# Reading a Nanobody Interface One Mutation at a Time

The surface at stake is a broad patch of β-strands with loops at its edges. Valines and tryptophans give it greasy ground, while glutamates, arginines and a threonine make other parts polar or charged. It belongs to a DUF861 domain-containing protein from Pseudomonadota, and the binder covering it is a nanobody.

Target sequence: MIAGAPEVQVRNFFTDPSQQFFAGRWSATRGKWRVRYTENELCVMTSGRVTIESVTGERSSFGPGEAFVVPAGFAGTWEVVEDCSKIYAVFEARP

Starting nanobody: EVQLVESGGGLVQAGGSLRLSCVASGITYGLYFMAWYRQPPGNERDWVATIINELPQYADSVKGRFTVSRDNAKNTLYLQMNSLEPEDTATYYCWDLRRNIWGQGTLVTVSS

Predicted complex (target, then binder):
């Protein structure tokens, strides 16, 4: 936790039989926190705005209608700048 | 097959502490969407805490006393319970929200 008191809601509406592919909806209120990904995640923003920053300082900001992927191995921060929502699809490879 | 196994329950005096563990057996992967529920004797399951993408949320009745955390390297979800009260007596369950898998539960009894 870096800033704020973000509240998150999730509704996962699909898990494939191998339990490696997941899809659903996610929403959050404003805040900023550290993340470390072991999975690939496609995010499609449906409202609000987020800023994603890597540990090496690369920053990107996304708003409604924009899509992006956070790849496995990513480390950095998520910041919800405006209360937001997204549709997600996730793939987690097995070792 | 994926299974969740809770442990760490037991008998404790009011004001005491316990740490519960929930281990995902047979696999190595992230536990990103996880929750703790509890079922008091003779009652329905009540939400206790959720951790989603490293962000915890708590029921009002446990806020400030309980802490949920996760060690993905060990495939383990934890619930640190402090300042326990008799009303915390329940069977505690972990739940994987993505996979819709529940553990078998661990009993916590808080004596006055």
């Amino acid at each position: 936790m870096i800033a704020g008191a973000p509240e998150v809601q999730v509704r996962n509406f699909f898990t494939d039989p191998s339990q490696q592919f997941f899809a659903g909806r996610w929403s959050a209120t404003r805040g900023k926190w550290r993340v470390r990904y072991t999975e690939n995640e496609l995010c499609v923003m449906t409202s609000g705005r987020v800023t994603i920053e890597s540990v090496t300082g690369e920053r990107s900001s996304f708003g409604p209608g924009e899509a992006f992927v956070v790849p496995a191995g990513f480390a950095g921060t998520w910041e919800v700048v405006e209360d937001c929502s997204k549709i997600y699809a996730v793939f987690e490879a097995r070792p | 097959e994926v299974q969740l196994v809770e442990s760490g329950g037991g008998l404790v005096q009011a004001g005491g502490s316990l740490r519960l563990s929930c281990v995902a057996s047979g696999i190595t992967y992230g536990l990103y969407f996880m929750a703790w529920y509890r079922q008091p004797p003779g009652n329905e399951r009540d939400w206790v805490a959720t951790i989603i993408n490293e962000l915890p949320q708590y029921a009002d009745s446990v806020k400030g006393r309980f802490t949920v955390s996760r060690d993905n390297a060990k495939n383990t979800l934890y619930l640190q319970m402090n300042s326990l009260e008799p009303e915390d007596t329940a069977t505690y369950y972990c739940w994987d929200l993505r996979r819709n898998i529940w553990g078998q539960g661990t009993l916590v009894t808080v004596s006055s």

Residues are numbered sequentially along each chain, not by an antibody scheme. Every structure here is a computer model, and every verdict on binding is computed from such models; nothing was measured.

In the starting model, the nanobody's CDR1 lies near target residues V10, T38, E39 and E92. CDR2 covers M1, P6, V8, V10, W26 and W33. CDR3 brings two arginines: R98 by N12, F22 and E39, and R99 by Q19, F22 and E92. Each step mutates the incumbent, the best design so far, and the starting design is the first to hold that place.

## 1. F33Y + I52L

What happens when CDR1 gains a hydroxyl through F33Y, while CDR2 swaps one greasy side chain for another through I52L?

The pair scores above the starting design and becomes the incumbent. Y33 still packs on the target's V10, and L52 still covers V8 and V10. Nearby, N53 now hydrogen-bonds to the backbone of R36, though Y32 loses its hydrogen bonds at T38. The N53 contact may help, but the two mutations cannot be credited separately.

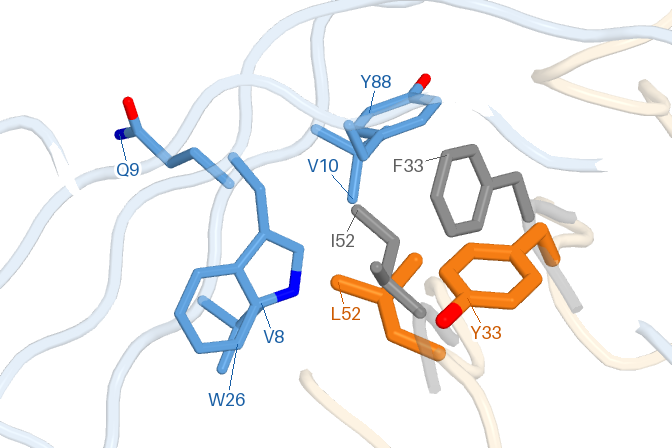
F33Y and I52L near target residues V8, V10 and W26, with the old side chains gray, the new ones orange and the target's residues blue. The close-ups each come from a single predicted structure, whose polar contacts are dashed; the description keeps to bonds found in a majority of the models.

## 2. R98L

R98 sits in CDR3. Can leucine, similar in reach but uncharged, take its place?

By the model, R98L is less likely to bind, so R98 stays. The backbone hydrogen bonds to N12 and T15 survive, as does packing on N12 and F22. What disappears is the salt bridge with the target's E39, probably the main cost, since leucine has no charge to offer. R99 also loses its salt bridge with E92.

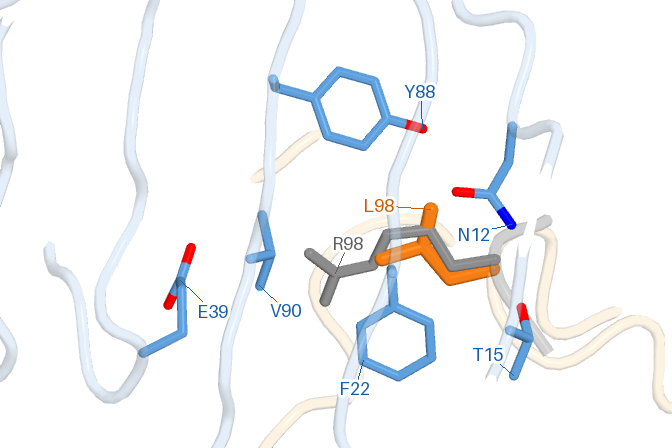
R98L beside target residues N12, F22 and E39.

## 3. R99A

What if the neighboring CDR3 arginine is cut back to a small methyl group by R99A?

Predicted binding is weaker, and the incumbent stands. R99 packs on the target's Q19 and F22 and forms a salt bridge with E92; A99 only grazes Q19 and F22. Alanine is both short and uncharged, which likely explains the loss. A new hydrogen bond from Y33 to E39 does not make up for it.

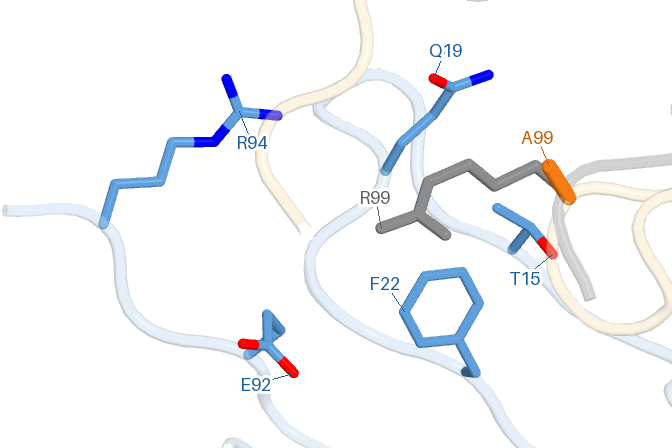
R99A beside target residues Q19, F22 and E92.

## 4. N53F

N53 is a polar CDR2 residue. Would a large aromatic ring serve better there?

N53F scores below the incumbent and is dropped. The ring does find surface, packing on the target's V35 and Y37. However, N53's hydrogen bond to the backbone of R36 is gone, and phenylalanine's side chain cannot form one. That loss seems to outweigh the added packing.

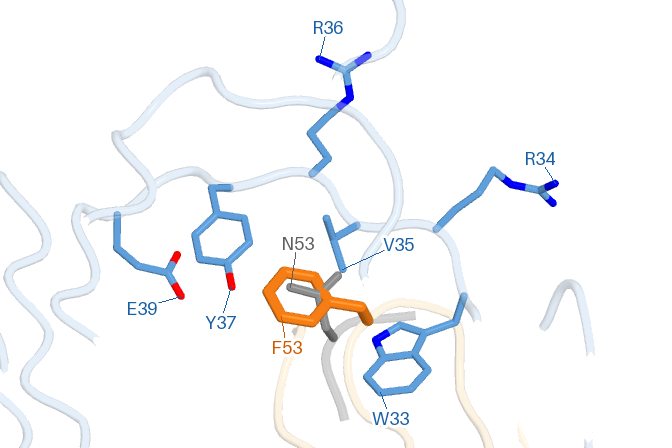
N53F beside target residues V35, R36 and Y37.

## 5. T28D + Q57I

This step puts an acid into CDR1 with T28D and a greasy branched side chain into CDR2 with Q57I. How does the pair fare?

It is predicted to be very harmful, and neither mutation is kept. In the incumbent, T28 makes only slight contact with the target's R94, while Q57 packs on V8 and hydrogen-bonds to its backbone. The model cannot place D28 or I57 with confidence. Isoleucine's inability to replace that hydrogen bond may matter, but the pair leaves the blame unassigned.

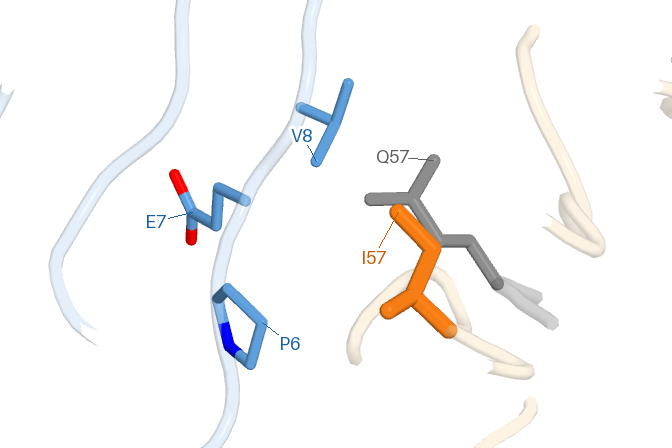
Q57I, one of this step's two mutations, beside target residues P6, E7 and V8.

## 6. Q57R

Now position 57 changes alone. Can arginine, longer and positively charged but still able to hydrogen-bond, replace glutamine?

The mutation leaves the design far less likely to bind, by the model, and Q57 remains. Its packing on V8 and hydrogen bond to the V8 backbone have no dependable replacement, because R57 is not confidently placed. Arginine's extra length and charge may suit this spot poorly, though the contacts alone do not show why.

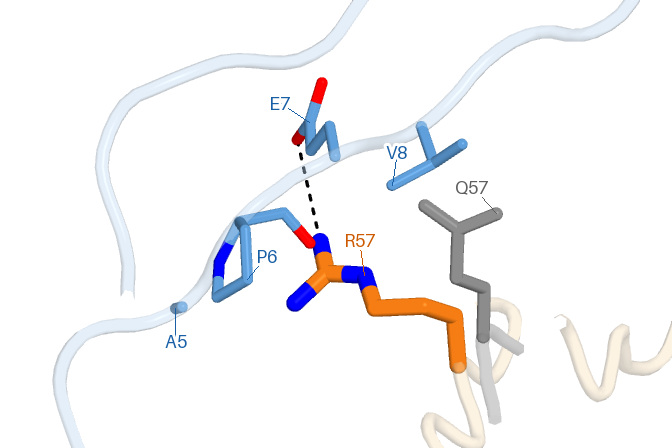
Q57R beside target residues P6, E7 and V8.

## 7. Y29E

Y29 is an aromatic CDR1 residue. What does a negative charge do in its place?

Y29E is predicted to be harmful, and the incumbent holds. The tyrosine lightly touches the target's E92. The glutamate packs on T38 but lies close to E92, setting two negative charges near each other. Their repulsion is a likely reason for the drop, despite new contacts from E54 to V35 and R98 to V90.

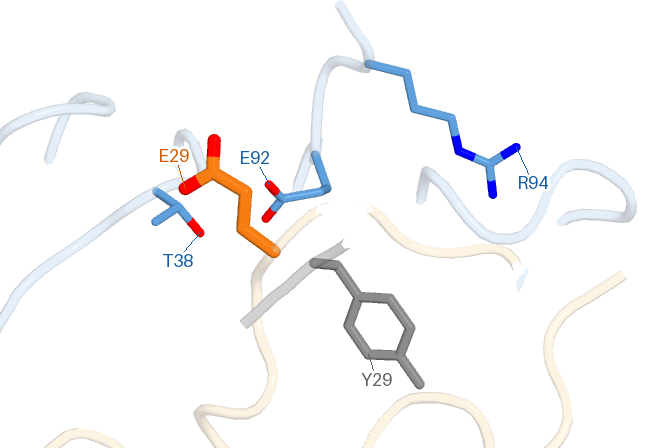
Y29E beside target residues T38, E92 and R94.

## 8. N53L

Back to position 53: might leucine, greasy but smaller than phenylalanine, be a better match?

Predicted binding is much weaker, so N53 stays again. The asparagine packs on V35 and hydrogen-bonds to the R36 backbone, whereas L53 has no reliable position in the model. As with phenylalanine, the side chain cannot supply the hydrogen bond, which probably contributes to the fall.

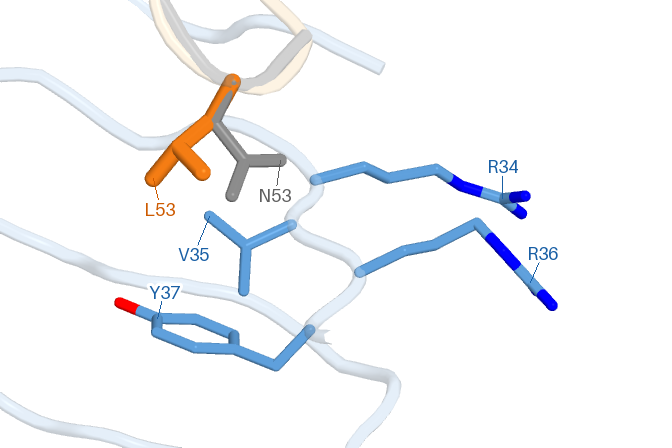
N53L, laid onto the earlier design's pose, beside target residues V35, R36 and Y37.

## 9. L97I

L97 lies in CDR3, next to the two arginines. Does changing only the shape of a greasy side chain make any difference?

It does: L97I is predicted to be helpful and joins the incumbent. The reason is not in its own contacts, since L97 just brushes V10 and N12 and I97 has no steady contact at all. Elsewhere, Y32 gains a hydrogen bond to T38, and R99 gains one to the backbone of Q19. An indirect effect is possible, but the model does not establish it.

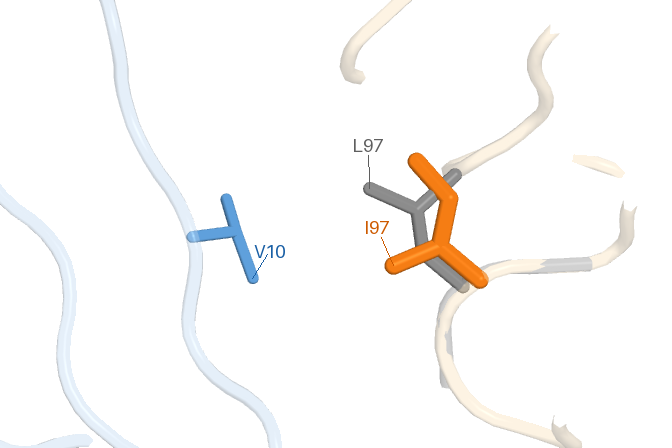
L97I beside target residue V10.

## 10. L52N

L52 arrived in the first step. What if this CDR2 leucine becomes a polar asparagine?

L52N scores far below the incumbent and is rejected. Leucine packs on both V8 and V10; asparagine keeps only V8. A polar amide is probably a poor partner for these two valines. The damage spreads, too, with Y32 losing its hydrogen bond to T38 and both L55 and P56 losing their packing on I2.

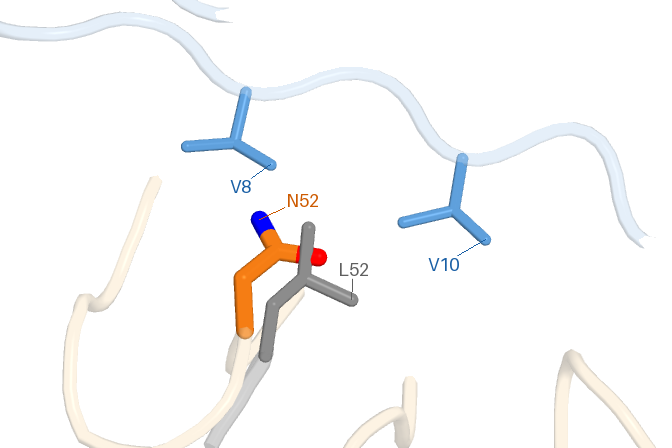
L52N beside target residues V8 and V10.

## 11. G30I + Q57W

Here two larger side chains enter together: G30I in CDR1 and Q57W in CDR2. Can the interface take the bulk?

The pair is predicted to be severely harmful, and the incumbent is unchanged. G30 gives a backbone hydrogen bond to E92, and Q57 both packs on V8 and hydrogen-bonds to its backbone. Neither replacement has a trustworthy placement. Added bulk may disturb one site or both, but the pair cannot say which.

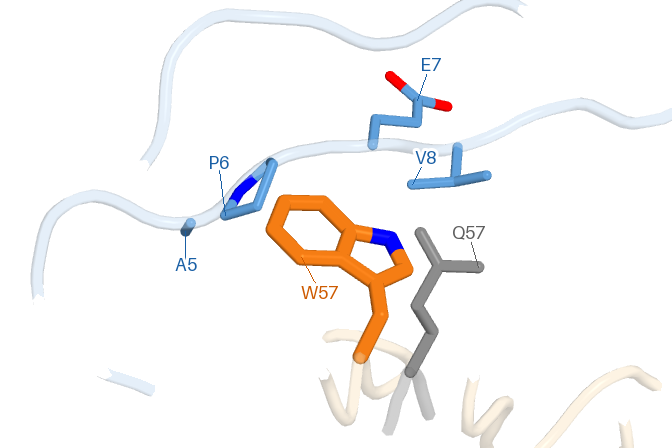
Q57W, one of this step's two mutations, beside target residues P6, E7 and V8.

## 12. Y33H + R99T

Y33H puts a smaller ring in CDR1, and R99T a short, uncharged side chain in CDR3. What is the combined effect?

By the model, the double mutant is much less likely to bind, and it goes no further. H33 gives up packing on V10 for a faint touch on E39. T99 loses R99's packing on Q19 and F22 and its hydrogen bond to the Q19 backbone. Lost size at both positions is a plausible cause, with the shares unknown.

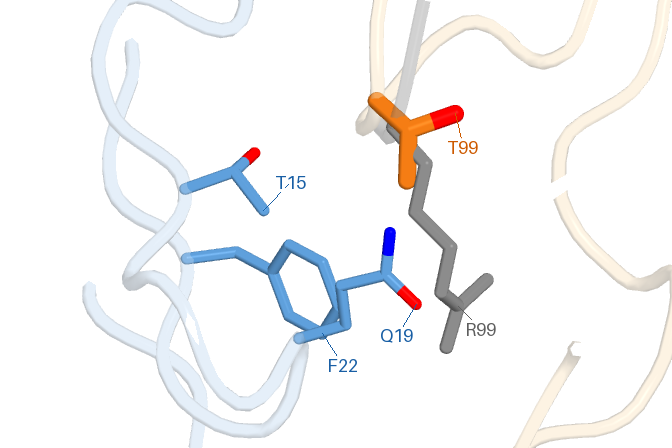
R99T, one of this step's two mutations, beside target residues T15, Q19 and F22.

## 13. Y32N

Y32 is a CDR1 tyrosine facing T38. What follows if its ring is traded for a compact amide?

Predicted binding is stronger, and Y32N enters the incumbent. N32 keeps the hydrogen bond to T38 and adds one to E39, so a small polar side chain seems to suit this polar spot. Next door, Y33 now packs on and hydrogen-bonds to W26, while L52 gives up its packing on V10.

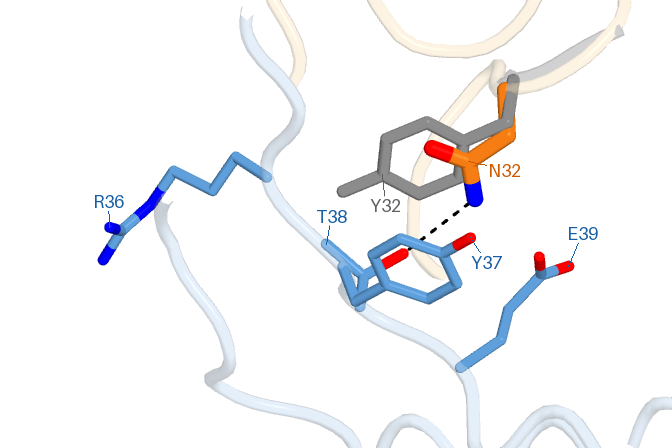
Y32N beside target residues T38 and E39.

## 14. Y33P

Would a rigid proline work at position 33 in CDR1?

Y33P is predicted to be strongly harmful, and Y33 is retained. Tyrosine packs on V10 and W26 and hydrogen-bonds to W26; proline holds no steady contact with the target. It lacks both the aromatic ring and the hydroxyl, a likely reason for the loss. New contacts from R98 to Y88 do not rescue the score.

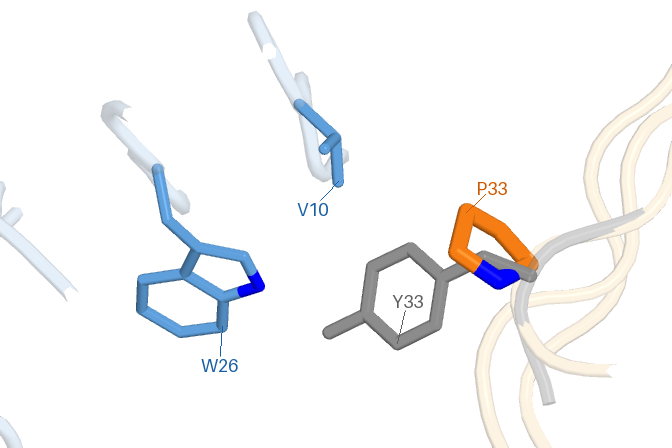
Y33P beside target residues V10 and W26.

## 15. G30T + L55D

G30T adds a small side chain to CDR1, and L55D puts a negative charge in CDR2. Is either change tolerated in this pairing?

Together they score far below the incumbent and are discarded. G30 only skims T38 and E92, but L55 packs on I2, P6, V8 and W33. Neither new residue is confidently positioned. A charged aspartate is a poor match for such greasy surroundings, so L55D is the likelier culprit, though unproven.

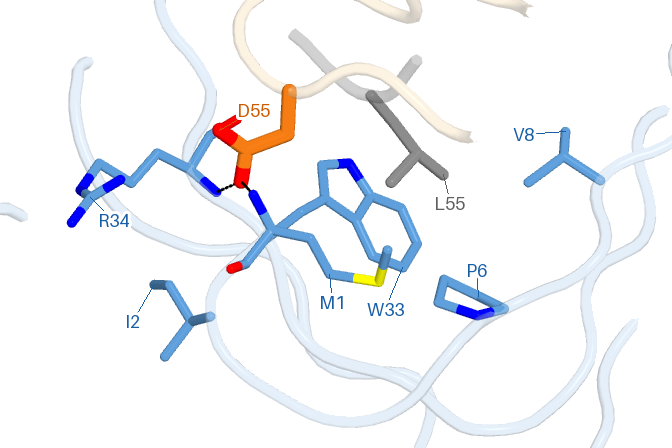
L55D, one of this step's two mutations, beside target residues I2, P6, V8 and W33.

## 16. Y33T + P56V

Y33T keeps a hydroxyl but drops the ring in CDR1, while P56V changes a greasy CDR2 residue. Does the pair hold up?

It is less likely to bind, by the model, and the incumbent survives. T33 still packs on V10 but loses W26 entirely, and V56 loses P56's packing on I2. The smaller side chain at 33 may account for part of the drop; the rest cannot be divided.

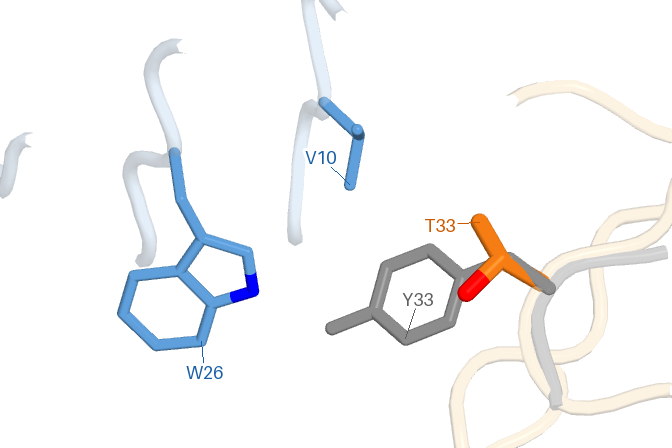
Y33T, one of this step's two mutations, beside target residues V10 and W26.

## 17. T28L

T28 returns, this time alone. What does a greasy leucine do at this CDR1 position?

T28L looks harmless, scoring about level with the incumbent, which keeps its threonine. Neither side chain has a steady contact with the target, so a small effect is unsurprising.

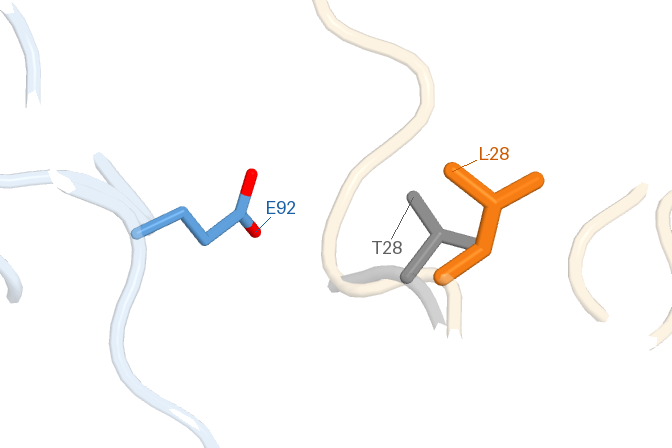
T28L beside target residue E92.

## 18. N53S

Serine is polar like asparagine, only shorter. Is that enough at position 53?

Predicted binding is far weaker, and N53 is kept. S53 hardly reaches V35 and R36, losing both the packing and the hydrogen bond to the R36 backbone. Polarity without sufficient length is apparently not enough. Y29 also loses its packing on R94 and P95.

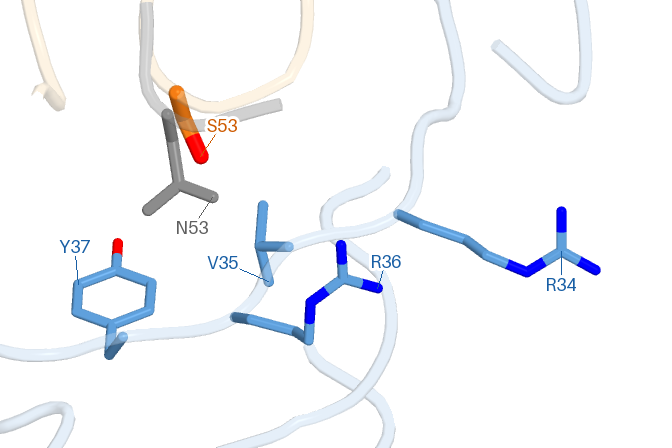
N53S beside target residues V35, R36 and Y37.

## The design that remains

The last incumbent is the overall best, with predicted binding far stronger than the start's. It carries F33Y, I52L, L97I and Y32N.

Final nanobody: EVQLVESGGGLVQAGGSLRLSCVASGITYGLNYMAWYRQPPGNERDWVATILNELPQYADSVKGRFTVSRDNAKNTLYLQMNSLEPEDTATYYCWDIRRNIWGQGTLVTVSS

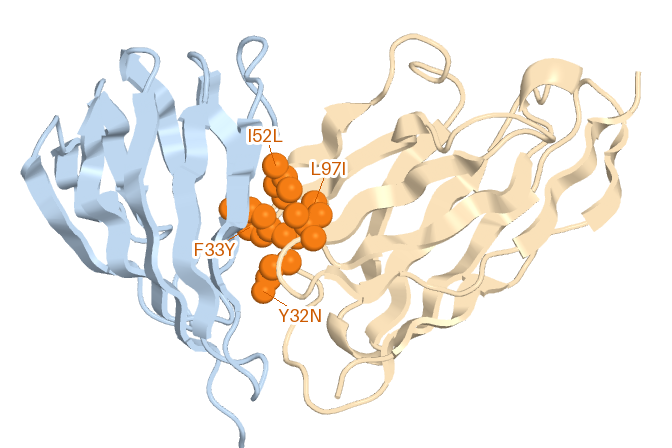
The whole final complex, with the target pale blue, the binder pale orange and the side chains that differ from the start as orange spheres.

## What this target wants from a binder

The predictions favor a binder that matches each part of the surface in kind. Over V8, V10, I2, P6 and W33, they favor greasy side chains at 52 and 55. Asparagine at 52 is clearly disfavored; the case against a charge at 55 rests on a paired step.

Position 53 calls for a side chain both polar and long enough to reach the R36 backbone: asparagine outscores phenylalanine, leucine and serine. Glutamine at 57 fills a similar role at V8. Arginine fails there alone, while isoleucine and tryptophan fail only in pairs.

Near E39 and E92, the predictions favor keeping both CDR3 arginines, and a negative charge at 29 is best avoided. At 32, a small amide suits T38 and E39 better than tyrosine. At 33, tyrosine is favored for V10 and W26. Proline fails there alone, histidine and threonine only in company, and tyrosine's own gain over phenylalanine came alongside I52L.

Some questions stay open. L97I helps without a clear contact to explain it, position 28 tolerates leucine, and larger side chains at 30 were never tested alone.